Shaping a nanobody against RecX

The starting design is a 123-residue nanobody that sets all three of its binding loops, the CDRs, against a largely helical patch of the regulatory protein RecX from Sphingobacteriaceae. Every structure and outcome here comes from computational prediction, not measurement.

Target: MENSEKKTVKYDKKTALFKVEHYCAYQERAQQEVRNKLYEWGLRPDEVEENISELITTNYLNEERFAQAYVSGKFNIKKWGKIKIKQALKIKKVPEKMILKALNTIDYDDYLKAILVSAEKKSNLIKENDPYKRRNKLITHLMTKGFENNLIMEVLKDNDLY

Starting nanobody: QVQLVETGGGLVQAGGSLRLSCAASGSTFSIGFIGWFRQAPGKEREFVATIPWKKDRTYYADSVKGRFTISRDNGKNMVYLQMHSLKPEDTAIYYCAAIDGFEIDEPEKYDYWGQGTQVTVSS

Here is the predicted structure of the unmutated complex.
Amino acid sequence: MENSEKKTVKYDKKTALFKVEHYCAYQERAQQEVRNKLYEWGLRPDEVEENISELITTNYLNEERFAQAYVSGKFNIKKWGKIKIKQALKIKKVPEKMILKALNTIDYDDYLKAILVSAEKKSNLIKENDPYKRRNKLITHLMTKGFENNLIMEVLKDNDLY
Amino acid sequence: QVQLVETGGGLVQAGGSLRLSCAASGSTFSIGFIGWFRQAPGKEREFVATIPWKKDRTYYADSVKGRFTISRDNGKNMVYLQMHSLKPEDTAIYYCAAIDGFEIDEPEKYDYWGQGTQVTVSS
Repeated sequence: MENSEKKTVKYDKKTALFKVEHYCAYQERAQQEVRNKLYEWGLRPDEVEENISELITTNYLNEERFAQAYVSGKFNIKKWGKIKIKQALKIKKVPEKMILKALNTIDYDDYLKAILVSAEKKSNLIKENDPYKRRNKLITHLMTKGFENNLIMEVLKDNDLY
Repeated sequence: QVQLVETGGGLVQAGGSLRLSCAASGSTFSIGFIGWFRQAPGKEREFVATIPWKKDRTYYADSVKGRFTISRDNGKNMVYLQMHSLKPEDTAIYYCAAIDGFEIDEPEKYDYWGQGTQVTVSS
């Protein structure tokens, strides 16, 4: 027997609207995420956009609200820097204006403290003895977390972490 | 892991009212939706009502819309089903159930179930 992949359940527009409301109520969603789910359920493009319009009108879906929740979660919980958060939101097709607005809600002093805390934590784990190699490992780690190189350098200099 | 315990079932005359309660305990942060299913003798479990744990929108089966109201008190980890205008066809075992997902009307998707409470509506 041929490999039969599990088929996605297909819904009409009305049933899909009912189910996608629950999808949005479960968790904040990017608009593209909702669009993809509705396509998965077999809706035609016009039906997808009509359901998205209804979800926006009824406030089940709000991309600005999603962007804010995403930024807050990734910064405060996952300790990501703005570069990584921005890249992830671009992949989710969030408009750049909304991304920048959401990123700007991070308090500047809190952001610098997050760099410092991450730097101190990583510095205590580095086993390298060469000062240049230690500093490079620290900078690389912080850049991988998505922090800006100029802010990393400033925080390290101001706190004698080089 | 979530534990669910129902109370409030009983015998009531047609047209009457009952209020069911569900106490949730354990890892309640993992609840997406919590609500009620029912199972009449010889029938499959059917969706009754649900509410998301973190939002206030409510959802009802067509057969109970306008007669049943679901609510929750997260300070007490309680979910309530207020039933009015009860009919003999509402007779069933009522189960509190919780899902970490959004498929609210699919009983096979629910991970946590209470033991059930009997509601009997006499004609």

Numbering is sequential, following no antibody scheme. In CDR1, Phe33 lies against target His22, Ala25 and Tyr26. In CDR2, Lys55 forms a salt bridge with target Glu28, while the binder's Arg57 and Tyr59 hydrogen-bond to target Tyr60. In CDR3, Phe102 meets target His22, Tyr23 and Trp41, and acidic side chains pair with target Lys19. Each step mutates the best nanobody so far, called the parent sequence.

Problem. Is R57K harmful or helpful to the complex?

Solution. Neither; it is predicted to be roughly neutral. Lysine still rests on target Tyr60 but loses arginine's hydrogen bonds to that residue and the target Thr58 backbone, suggesting that they add little. The parent sequence keeps arginine.

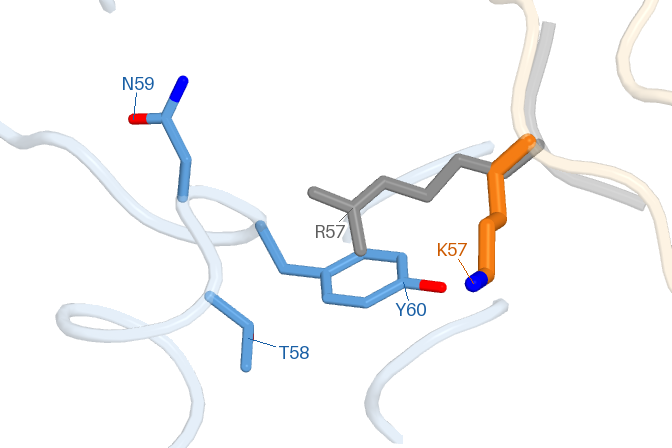
R57K beside target Thr58, Asn59 and Tyr60, with the old side chain gray, the new one orange and target residues blue. Throughout, dashed lines are the polar contacts of just the one model drawn; the text counts only contacts that most of the models share.

Problem. Does P52S give RecX a stronger partner than the parent sequence?

Solution. Yes, a stronger one in the prediction. Both proline and serine only graze target Ala25, but binder Arg57 now settles against it. Removing the rigid proline may let CDR2 fit more closely. Serine is carried forward.

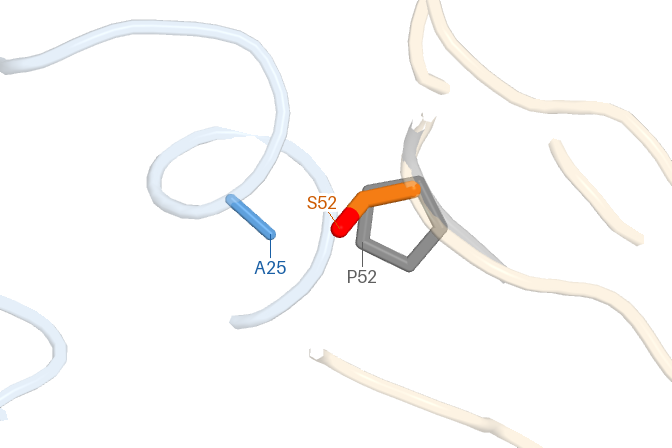
P52S beside target Ala25.

Problem. How does binding shift, if at all, with F33N and G101M?

Solution. Predicted binding shifts sharply downward. Binder Phe33 covers target His22, Ala25 and Tyr26, and Gly101 in CDR3 brushes that tyrosine; the variant has no reliable placement. Losing the aromatic surface or crowding in a methionine could each be responsible. Both mutations are discarded.

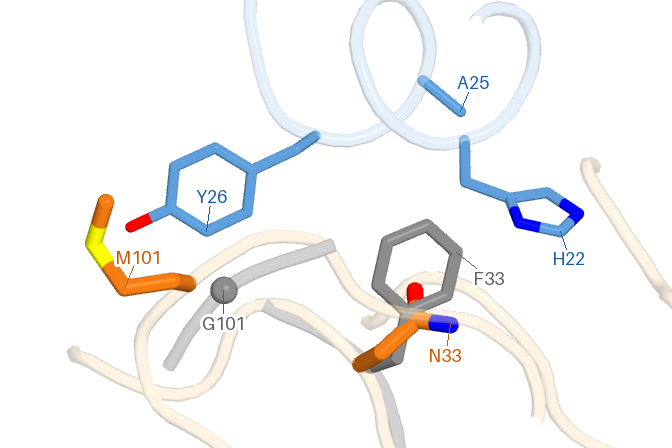
F33N and G101M laid onto the parent's pose, with target His22, Ala25 and Tyr26.

Problem. Do K55R and F102Y together improve or worsen binding?

Solution. They improve modelled binding, and both are kept. Binder Arg55 retains lysine's salt bridge to target Glu28 and hydrogen bond to the target Cys24 backbone, adding bonds to the backbone of target Asn59 and Tyr60. Its broad guanidinium group can donate in several directions, which may outweigh the nearby positive charge of target Arg65. Binder Tyr102 keeps phenylalanine's partners, and binder Ser52 now sits against target Ala25. Neither mutation can be credited alone.

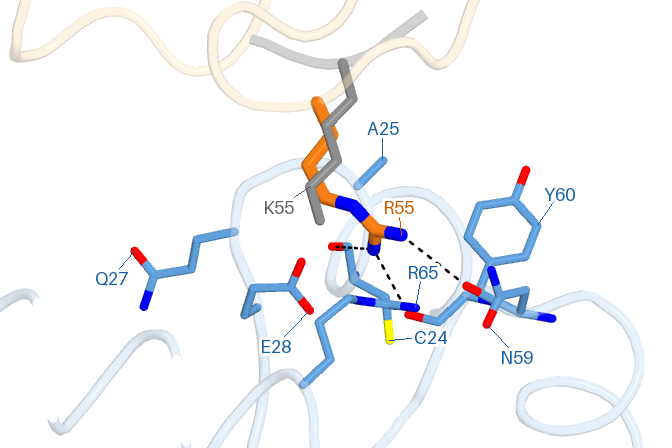
K55R among target Cys24, Glu28, Asn59, Tyr60 and Arg65.

Problem. Which direction does binding move with Y59I and Y102W?

Solution. Steeply downward in the prediction, with no convincing bound arrangement. In the parent sequence, Tyr59 touches target His22 and Tyr60, while Tyr102 nestles against target His22, Tyr23 and Trp41. Branched isoleucine may be a poor substitute for a flat ring, or tryptophan may be too large. Both tyrosines stay.

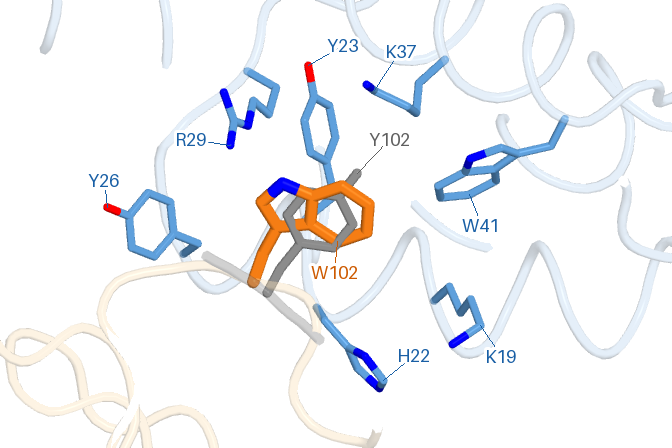
Y102W near target His22, Tyr23, Tyr26 and Trp41.

Problem. Does R55G make this nanobody a weaker binder?

Solution. Yes, it is predicted to be weaker. Glycine gives up the salt bridge to target Glu28 and arginine's backbone hydrogen bonds. The effects spread: binder Phe33 loses target His22, and binder Ser52 and Arg57 lose target Ala25, although binder Tyr102 gains target Tyr26. Arginine appears to anchor CDR2, and it remains.

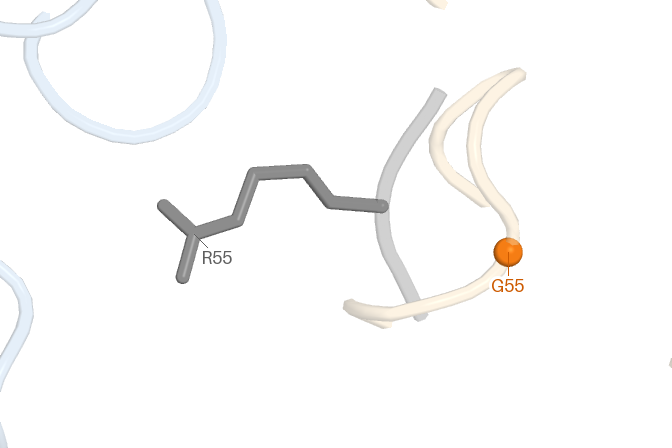
R55G, with the parent laid onto the variant's pose.

Problem. Does I34V harm or help the complex?

Solution. Neither; computed binding is about the same. This CDR1 position makes no lasting target contact with either side chain, and a new touch between binder Tyr59 and target Ala25 brings no evident benefit. The parent sequence is unchanged.

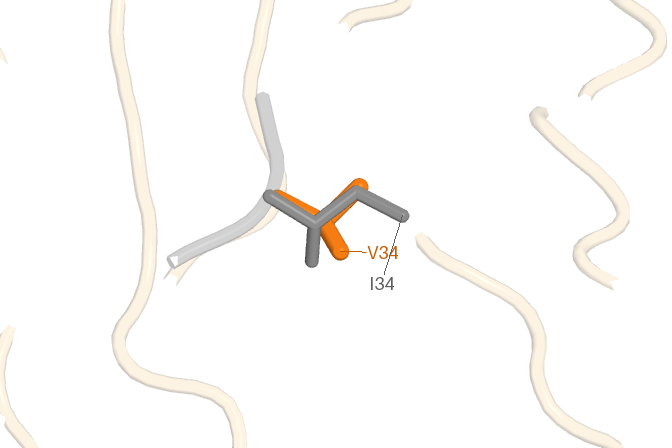
I34V, with no target residue close enough to draw.

Problem. Do G32L and S52V give RecX a stronger partner?

Solution. No, a far weaker one is predicted, and it cannot be placed with confidence. Gly32 in CDR1 skims target Tyr26, and binder Ser52 lies against target Ala25. Larger side chains may not fit there, or losing glycine may distort its loop. Neither mutation is retained.

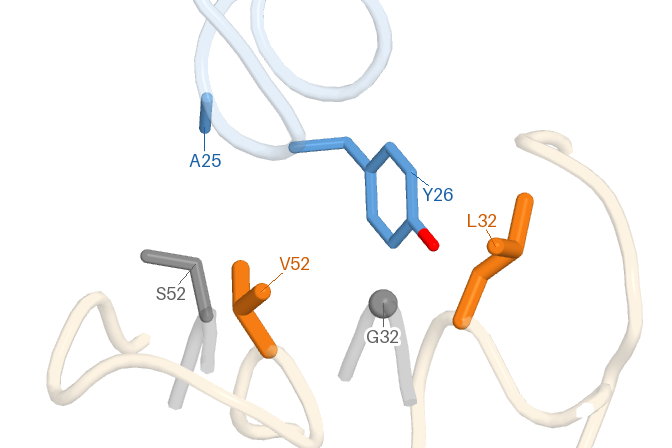
S52V and G32L beside target Ala25 and Tyr26.

Problem. How does binding shift, if at all, with S52P, R55G, R57K and Y102F?

Solution. It shifts far downward in the model, leaving no dependable pose. This step alters the CDR2 residues gathered around target Ala25, along with the ring facing target Trp41. R55G is already unfavorable alone, and S52P undoes an earlier gain, so both plausibly contribute. The parent sequence stands.

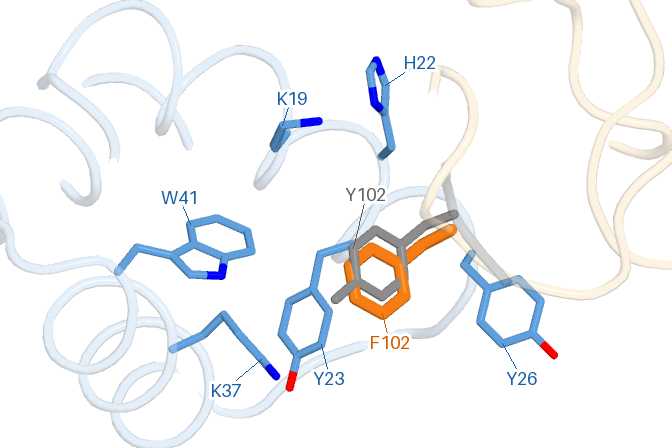
Y102F near target His22, Tyr23 and Trp41.

Problem. Does T28I improve or worsen binding?

Solution. It worsens predicted binding and is dropped. Neither threonine nor isoleucine at this CDR1 position consistently touches RecX, so the contacts do not explain the result.

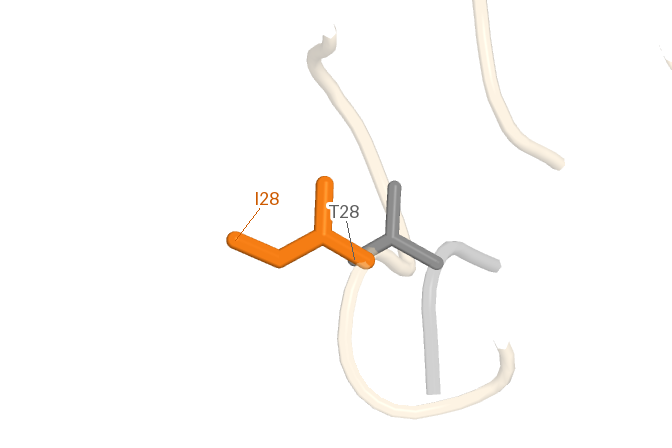
T28I, with no target residue near enough to show.

Problem. Which way does binding move with F29S, S30E, R57K and Y59F?

Solution. Upward, by prediction, and all four join the parent sequence. Binder Phe59 gives up tyrosine's hydrogen bond to target Tyr60 but lies against target Glu21, His22, Ala25 and Tyr60; without the hydroxyl, the ring may seat more fully. Binder Lys57 keeps its packing and loses the bond to the target Thr58 backbone. Meanwhile, binder Ser52 gains a hydrogen bond to the target Ala25 backbone, and binder Arg55 reaches target Gln27. The new CDR1 residues make no persistent contact, though indirect effects are possible, so the gain belongs to the group.

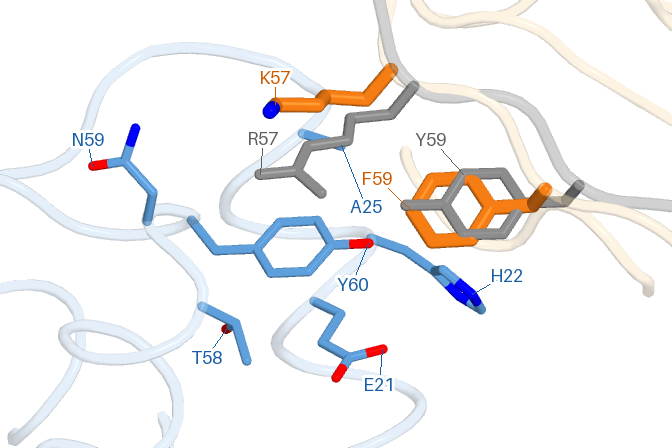
Y59F and R57K with target Glu21, His22, Ala25, Thr58 and Tyr60.

Problem. Are K57G and Y102R harmful or helpful to the complex?

Solution. Very harmful in the prediction, which yields no trustworthy pose. Glycine removes the side chain lying on target Ala25 and Tyr60. Arginine replaces the ring against target His22, Tyr23 and Trp41, bringing positive charge near target Lys19 and Lys37. Either could be costly, and neither is kept.

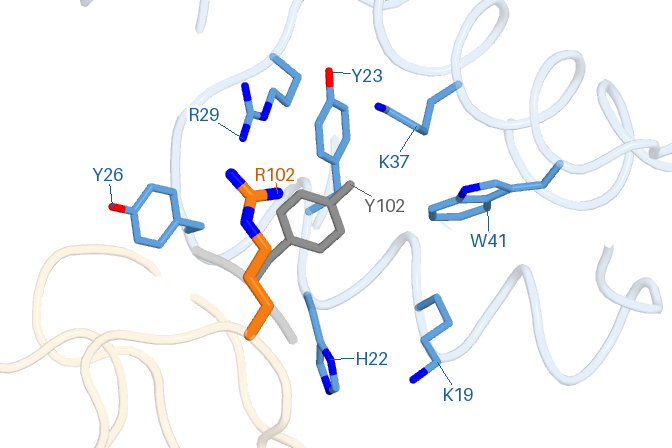
Y102R near target Lys19, His22, Tyr23, Lys37 and Trp41.

Problem. Do R55K, K57R, F59Y and Y102F give RecX a stronger partner?

Solution. No, a much weaker one is expected, so the parent sequence stays. Binder Lys55 preserves the salt bridge to target Glu28 but none of arginine's backbone bonds. Binder Tyr59 trades broad packing for a hydrogen bond to target Tyr60, and binder Ser52 loses its bond to target Ala25. Binder Arg57 regains the target Thr58 backbone and binder Phe102 keeps the same neighbors, apparently without compensating.

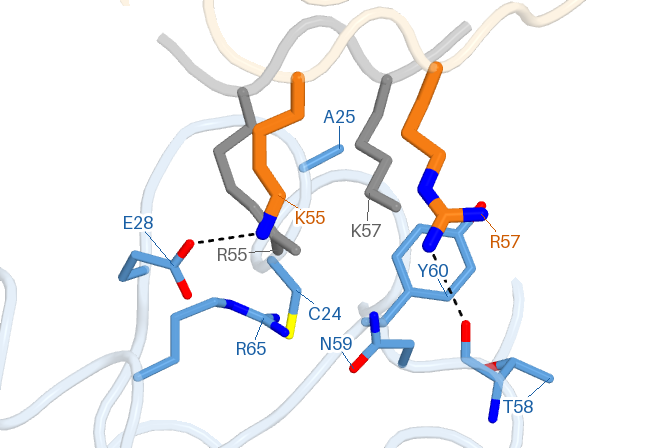
R55K and K57R with target Cys24, Ala25, Glu28, Thr58 and Tyr60.

Problem. How does binding shift, if at all, with just R55K and F59Y?

Solution. Computed binding falls a long way, and the pair is rejected. Binder Lys55 holds target Glu28 and the Cys24 backbone but loses the backbone of target Asn59 and Tyr60. Binder Tyr59 hydrogen-bonds to target Tyr60 yet no longer packs against it or target Glu21. A large loss therefore needs no change at binder positions 57 or 102, though each mutation's share remains unresolved.

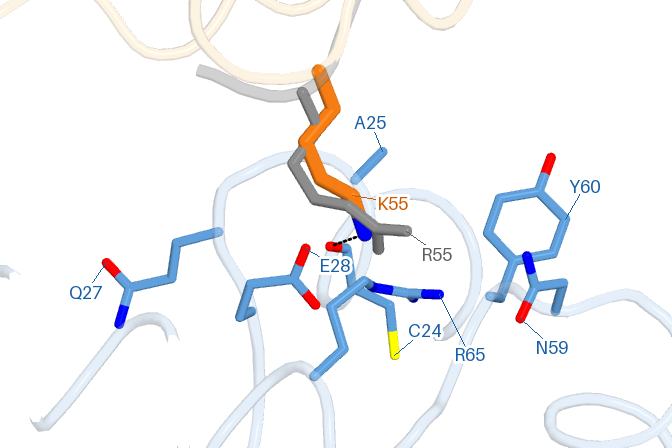
R55K among target Cys24, Gln27, Glu28, Asn59 and Tyr60.

Problem. Does F33Y improve or worsen binding?

Solution. It worsens modelled binding. The ring still covers target His22, Ala25 and Tyr26, and adds a hydrogen bond to that histidine's backbone, but binder Arg55 loses its bond to target Asn59. Accommodating the hydroxyl may nudge the interface out of register. Phenylalanine stays.

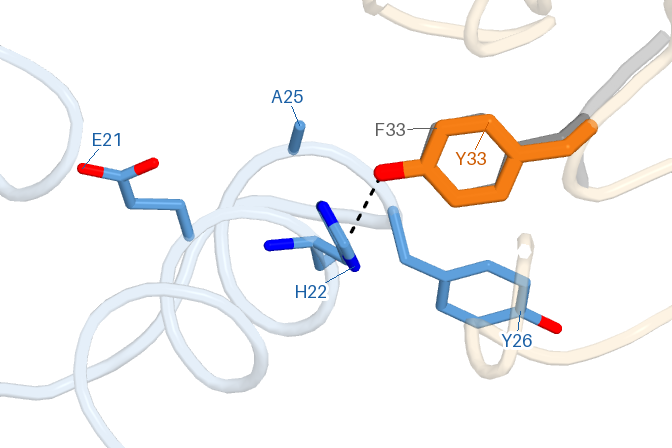
F33Y beside target Glu21, His22, Ala25 and Tyr26.

The best design carries F29S, S30E, P52S, K55R, R57K, Y59F and F102Y. Its predicted binding is far better than the starting design's, with moderate confidence in the modelled interface.

Final nanobody: QVQLVETGGGLVQAGGSLRLSCAASGSTSEIGFIGWFRQAPGKEREFVATISWKRDKTFYADSVKGRFTISRDNGKNMVYLQMHSLKPEDTAIYYCAAIDGYEIDEPEKYDYWGQGTQVTVSS

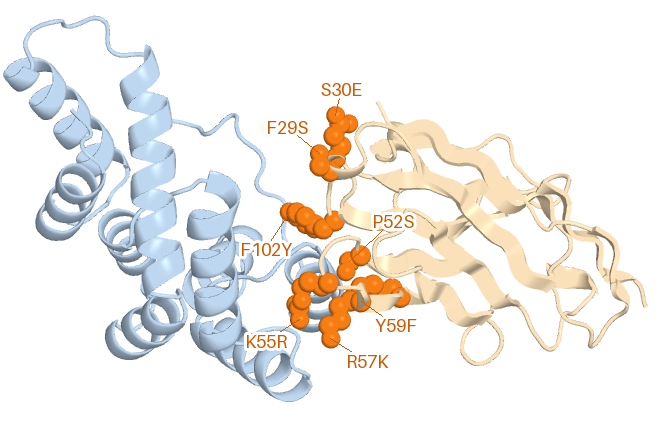
The final complex, with the target pale blue, the binder pale orange and side chains that differ from the start as orange spheres.

The predictions favor a binder that surrounds target His22 with aromatic rings: phenylalanines at 33 and 59, and tyrosine at 102. In CDR2, they favor a small serine at 52 beside target Ala25, arginine at 55 to engage target Glu28 and nearby backbone, and lysine or arginine at 57 along target Tyr60. In CDR3, Asp100 bonds to target Tyr26, Ile104 touches target His22 and Glu106 pairs with target Lys19, although no step tests these positions.

The predictions disfavor glycine at binder position 55, tyrosine at 33 and isoleucine at 28. They also disfavor combinations that remove interface rings, enlarge binder positions 32 and 52, or restore the binder's Lys55 and Tyr59 together. On this surface, an extra hydrogen bond appears worthwhile only when the surrounding fit survives.